The target is an ArsC family reductase from Gammaproteobacteria. Its binding site is a mostly helical, alanine-rich surface bordered by loops, and a 93-residue minibinder lies against it with two helices.

Target sequence: MITVYGIKNCDTIKKARRWLEAHGIDYRFHDYRADGIDAALLNTFIAESGWQPLLNTRGTTWRKLDEATRNGITDAASAAALMTEMPAIIKRPLLCATGKPMLLGFSESSYQQFFDEV

Starting binder: SEDDEGLPPEERKELLAERLYRRARPFEEIFREARSEESVDAIERIGLAALEREREGPFPEVVEEHAPRLLAAFRRALRRGRRRARRAERARR

Computed backbone of the complex, before any changes:
Amino acid sequence: MITVYGIKNCDTIKKARRWLEAHGIDYRFHDYRADGIDAALLNTFIAESGWQPLLNTRGTTWRKLDEATRNGITDAASAAALMTEMPAIIKRPLLCATGKPMLLGFSESSYQQFFDEV
Amino acid sequence: SEDDEGLPPEERKELLAERLYRRARPFEEIFREARSEESVDAIERIGLAALEREREGPFPEVVEEHAPRLLAAFRRALRRGRRRARRAERARR
């Protein structure tokens, strides 16, 4: 099973989905806003990659947080709370396949390598 | 939520109330994972801000009607989480 996680109306998500479709790869798309996000899902992501790589700290969502909130994101639990309430702060897309490490972000070369196997 | 747009107002209010109660549950799980008082404070701040955003939604009267119950559930989870975090901090010393 191949799953792409993200937010439907993001340009990068559209690029990733077009690449997969052009390469004949069957996949499921999970939209955090429409399909939800919960602690169990986030714990899976965090267990695999850690919480720091999952946070998009260069975007407007992060910059709009008040300083106290930003400074309080110090561990998996505080990061999970933020991701639950503000899914846009999670790096996107996340590409998951059974038996493979999760891939953060999209580029044609990284997707090519992911599907070329190890 | 935009998904409720075509429903009668009474039904939309009921769905909002149910959604608010479901939202409290993830925080109990999240507070269970906190390992420091700093983390608990951040989670508290995030959760309270989320409630404020719901008050800015289409049915603030529903939020206000249920706010005492929601805050009580949130505060219970917070108290348990803070106790757990303090234990974890002591264990690390």

All structures and binding effects described here are computed, and none has been measured. At the start, the binder's F27 and I30 in helix 1 and I43 and I46 in helix 2 gather around the target's A81. Each candidate adds a mutation to the incumbent, the best design so far, and is compared with it.

The binder's R53, in helix 2, grazes the target's E85 and M86. How does R53->Y alter recognition of the target?

Prediction: Recognition worsens greatly. The candidate cannot be placed reliably on the target, so its contacts are unknown. Losing a positive charge near the acidic E85 may be the cause.

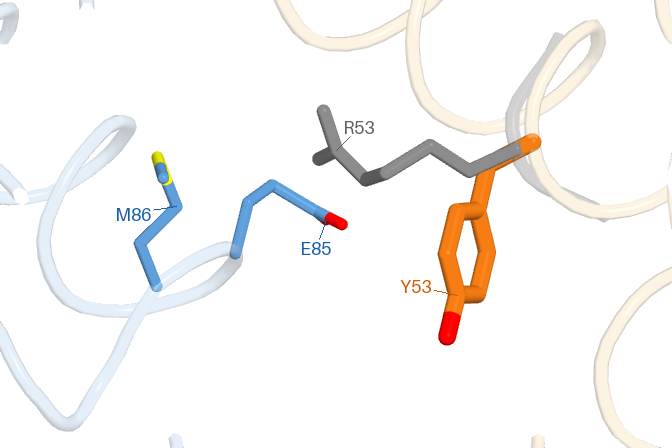
R53->Y laid onto the incumbent's pose, with the old side chain gray, the new one orange and the target's E85 and M86 blue. In every panel, a dashed line is a polar contact in that particular model; the text follows the consensus of the predictions, so the two can differ.

In the loop between those helices, the binder's A34 lightly touches the target's D75 and A77. Where does A34->Y stand relative to the incumbent?

Prediction: Far behind. No dependable bound arrangement emerges, perhaps because an aromatic ring needs more room than this turn offers.

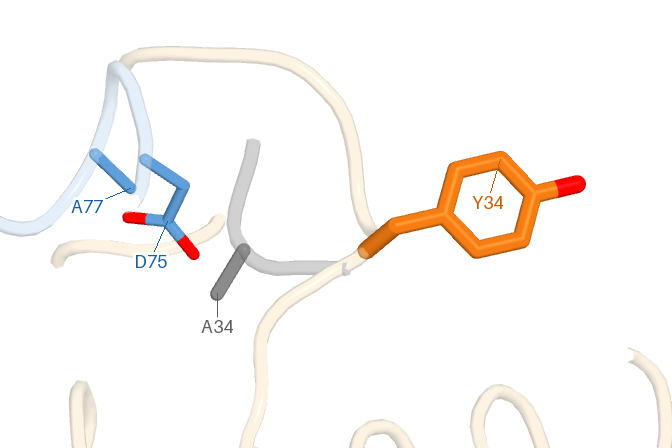
A34->Y beside the target's D75 and A77.

The binder's A50, in helix 2, rests against the target's E85. Does A50->G compromise recognition?

Prediction: No, recognition improves greatly, and this candidate becomes the incumbent. G50 only skims E85. Glycine usually costs a helix some stability, so the gain suggests that alanine's methyl group crowds the glutamate.

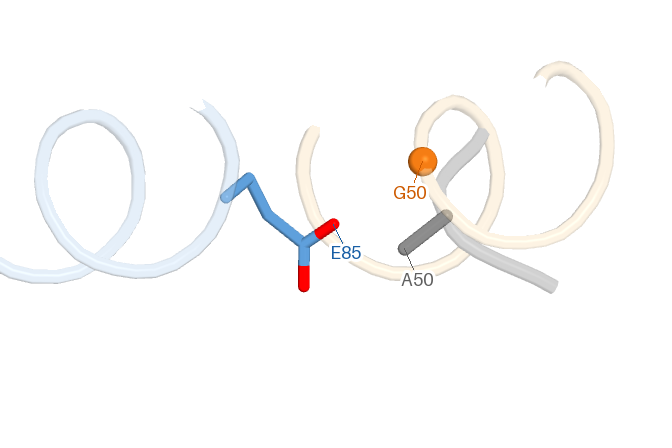
A50->G beside the target's E85.

Consider F27->H in helix 1, where the binder's phenyl ring lies against the target's A81 and E85. Does it raise, lower or preserve binding?

Prediction: It lowers it sharply. H27 loses A81 and keeps only a glancing contact with E85. The smaller, more polar ring probably covers this nonpolar patch poorly.

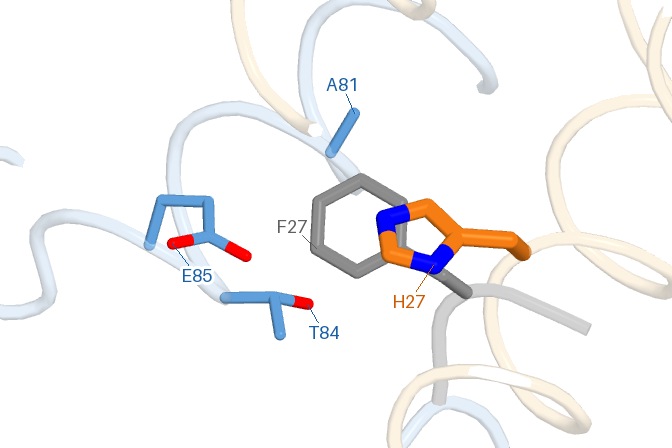
F27->H with the target's A81, T84 and E85.

The binder's R45, in helix 2, leans on the target's A68. What verdict describes the binding consequence of R45->M?

Prediction: Decline. M45 still meets A68, so the contacts do not explain the loss. Arginine's charge may suit this edge of the interface better than a nonpolar chain.

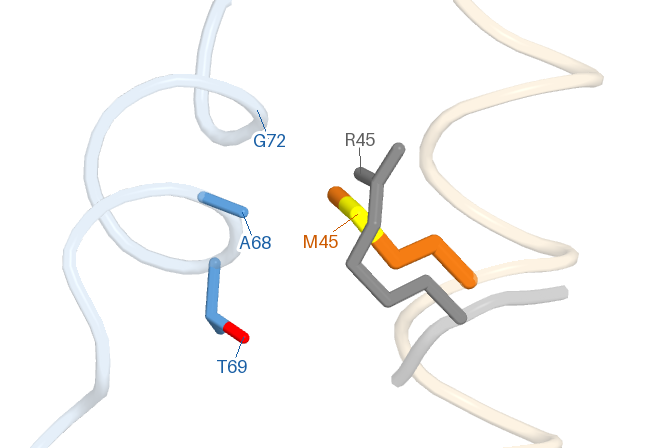
R45->M with the target's A68, T69 and G72.

Back in helix 2, the binder's R53 sits just within reach of the target's E85 and M86. Does R53->L leave binding better or worse than the incumbent's?

Prediction: Much worse. L53 retains only a faint contact with M86. Leucine and tyrosine both remove the charge, which supports the inference that attraction to E85 matters even without close packing.

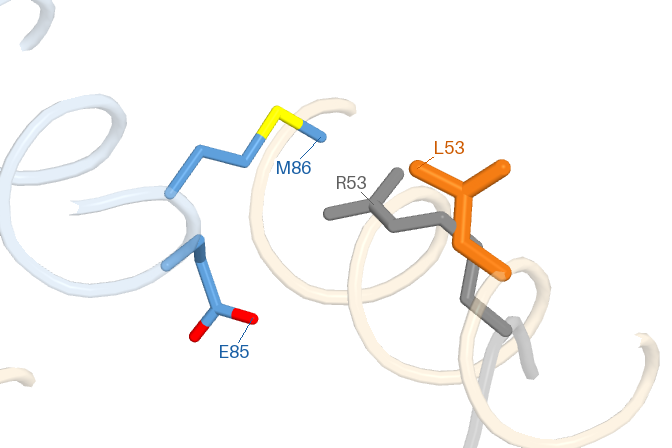
R53->L with the target's E85 and M86.

The binder's R22, in helix 1, brushes the target's R33, A34, D35 and G36. How does R22->Q alter recognition?

Prediction: Recognition is about unchanged, and the incumbent stays. Q22 makes no lasting contact with the target, suggesting that the arginine's light touch contributes little here.

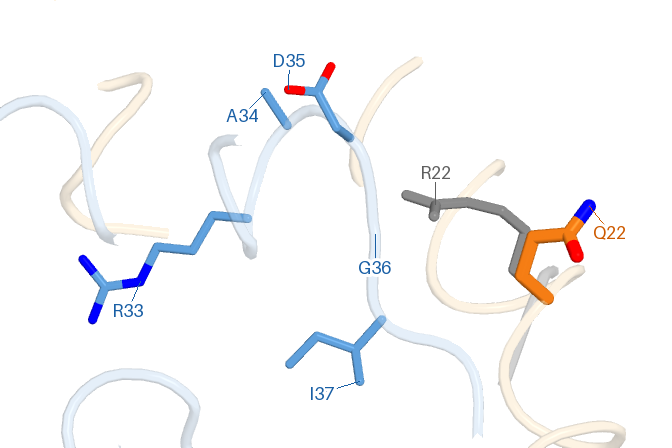
R22->Q near the target's R33 through I37.

R22->N replaces the same arginine, loosely touching the target's R33 through G36, with a shorter amide. Where does this candidate stand?

Prediction: About level with the incumbent, which is kept. N22 also has no steady partner, so neither length nor charge seems critical at this position.

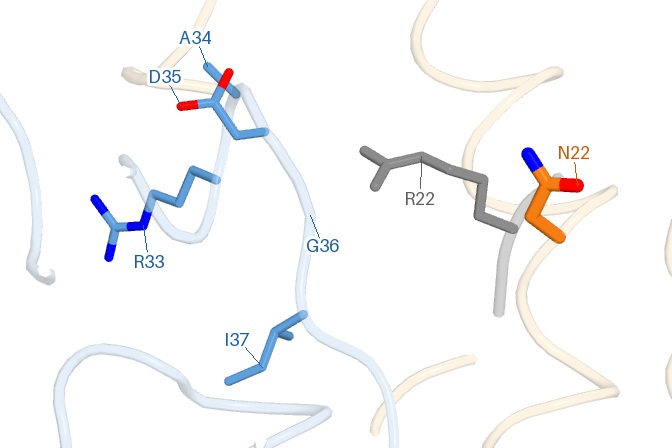
R22->N near the target's R33 through I37.

The binder's A42, in helix 2, sits against the target's G72. Does A42->Q compromise recognition?

Prediction: Yes, recognition is compromised. Q42 still rests on G72 but adds no hydrogen bond. A long polar side chain may give up freedom of movement here and get nothing in return.

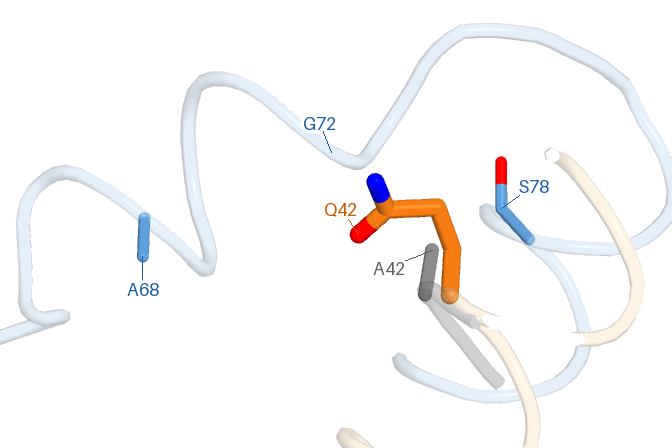
A42->Q with the target's A68, G72 and S78.

Consider S39->N early in helix 2, where the binder's serine hydrogen-bonds to the target's D75. Does it raise, lower or preserve binding?

Prediction: It roughly preserves it, and the serine stays. N39 hydrogen-bonds to the target's T74 and G72 backbone while resting against D75. Elsewhere, the binder's R22 meets the target's G36, and the binder's R35 gains a backbone hydrogen bond to D75. However, the binder's R23 loses its salt bridge to the target's E85, and the binder's D3 nears the target's like-charged D31. The gains and losses plausibly cancel.

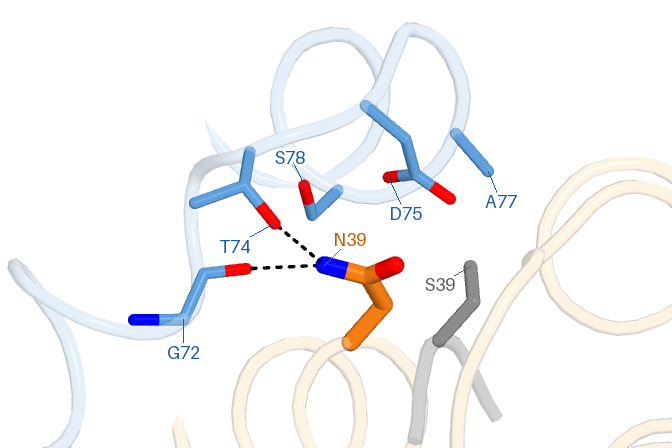
S39->N with the target's G72, T74, D75, A77 and S78.

The binder's I43, in helix 2, nestles against the target's A77 and A81. What does I43->L mean for binding?

Prediction: Decline. The drop is large, and the candidate has no reliable placement on the target. Leucine matches isoleucine in size but branches farther from the backbone, so shape probably matters here.

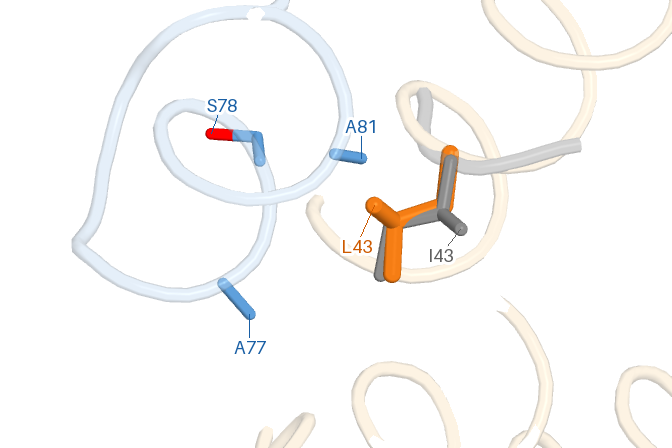
I43->L with the target's A77, S78 and A81.

In helix 2, the binder's A42 still touches the target's G72. Does A42->T leave binding better or worse than the incumbent's?

Prediction: Better, and T42 joins G50 in the new incumbent. It keeps the G72 contact, hydrogen-bonds to that residue's backbone and also packs against the target's S78. Unlike glutamine, threonine holds its polar group close to the helix, apparently at the distance this pocket needs.

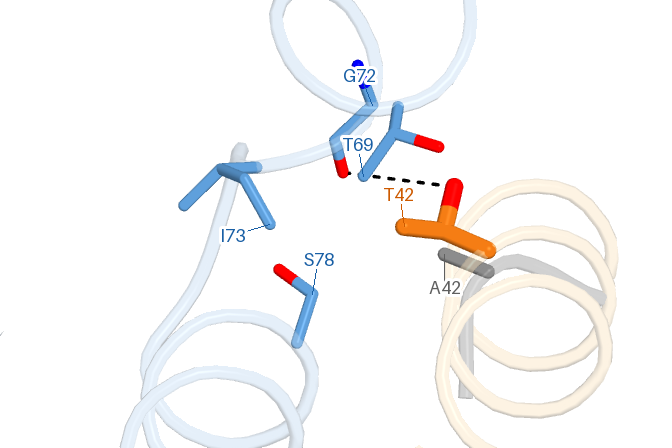
A42->T with the target's T69, G72, I73 and S78.

The binder's I46, in helix 2, fits among the target's T69, A81, L82 and E85. How does I46->K alter recognition?

Prediction: Recognition worsens severely, and the modelled complex is too uncertain to read contacts from. Although E85 is nearby, putting a charge against A81 and L82 likely costs more than a salt bridge could repay.

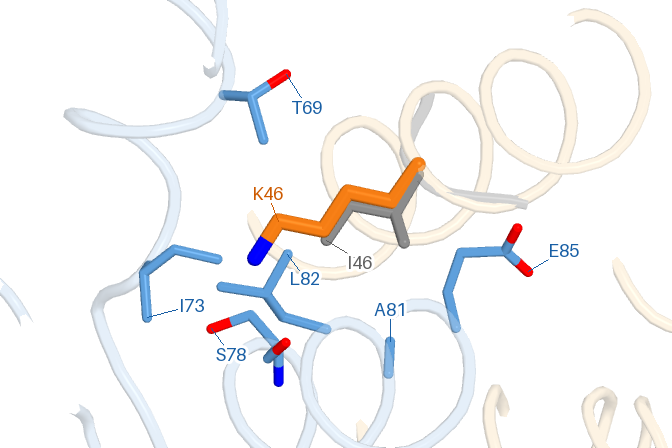
I46->K laid onto the incumbent's pose, with the target's T69, I73, S78, A81, L82 and E85.

The binder's E33, at the end of helix 1, makes marginal contact with the target's A77. Where does E33->Q stand relative to the incumbent?

Prediction: Ahead, so Q33 is carried forward with T42 and G50. It hydrogen-bonds to the target's N43. The binder's R22 also gains a hydrogen bond to the backbone of the target's R33, and the binder's P26 settles against the target's A39. The neutral amide, which can both donate and accept hydrogen bonds, may help seat helix 1.

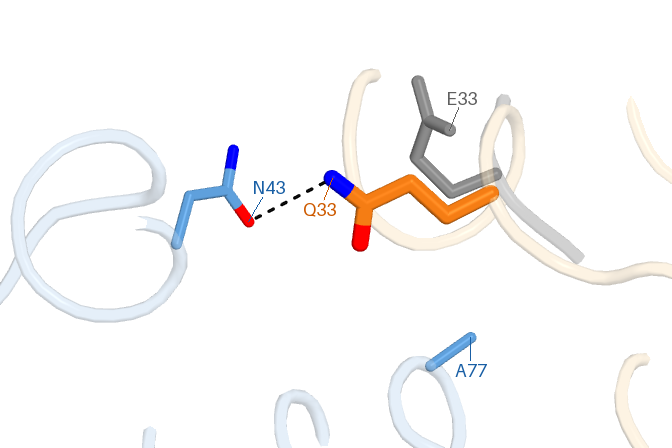
E33->Q with the target's N43 and A77.

In this incumbent, the binder's I43 contacts the target's A77, S78 and A81. Does I43->L compromise recognition in this setting?

Prediction: Yes, heavily. L43 touches the same residues, though the binder's P26 loses contact with the target's A39. The local contacts do not explain so large a drop, but both leucine candidates point to a preference for isoleucine's shape.

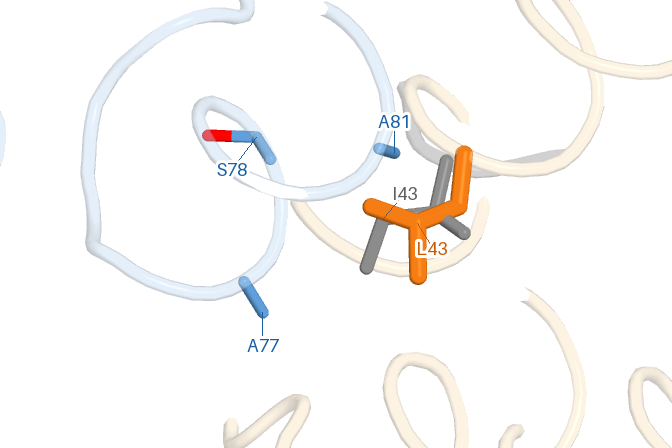
I43->L beside the target's A77, S78 and A81.

Consider P26->N in helix 1, where the binder's proline lies against the target's A39 and T84. Does it raise, lower or preserve binding?

Prediction: It roughly preserves it, and the proline stays. N26 touches the target's D38, A39 and T84, and hydrogen-bonds to T84 and the backbones of I37 and A39. The binder's R23 gains contact with the target's E85, while the binder's R22 loses its bond to the target's R33 backbone. The new bonds may merely offset that loss and the cost of stripping water from the amide.

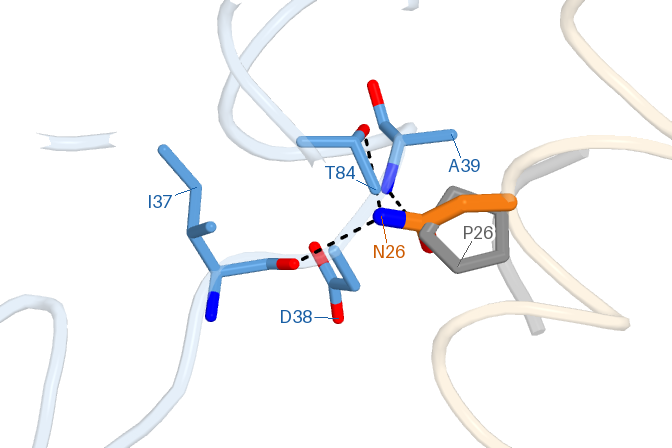
P26->N with the target's I37, D38, A39 and T84.

The best design overall carries E33->Q/A42->T/A50->G. It is predicted to bind far better than the start, and its interface is modelled with confidence.

Final binder: SEDDEGLPPEERKELLAERLYRRARPFEEIFRQARSEESVDTIERIGLAGLEREREGPFPEVVEEHAPRLLAAFRRALRRGRRRARRAERARR

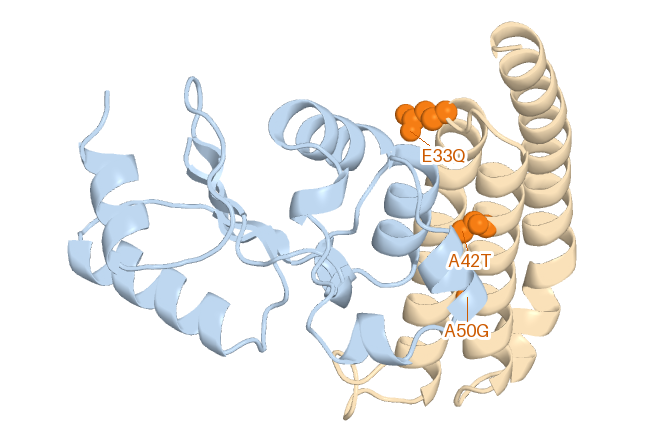
The whole final complex, with the target pale blue, the binder pale orange and the side chains that differ from the start as orange spheres.

Against this target, the predictions favor a closely fitted nonpolar core: the binder's F27, I43 and I46 around the target's A81, joined by I30, which no candidate varies. Beside that core, they favor glycine at binder position 50 facing the target's E85, threonine at 42 to reach the target's G72 backbone, and glutamine at 33 to pair with the target's N43. Arginine fares best of the residues tried at 45 and 53. Binder positions 22, 26 and 39 accept amides without a predicted gain, even where hydrogen bonds are added.

The predictions argue against histidine at 27, a bulky ring at 34, a long amide at 42, leucine at 43, lysine at 46 and uncharged replacements at 45 or 53.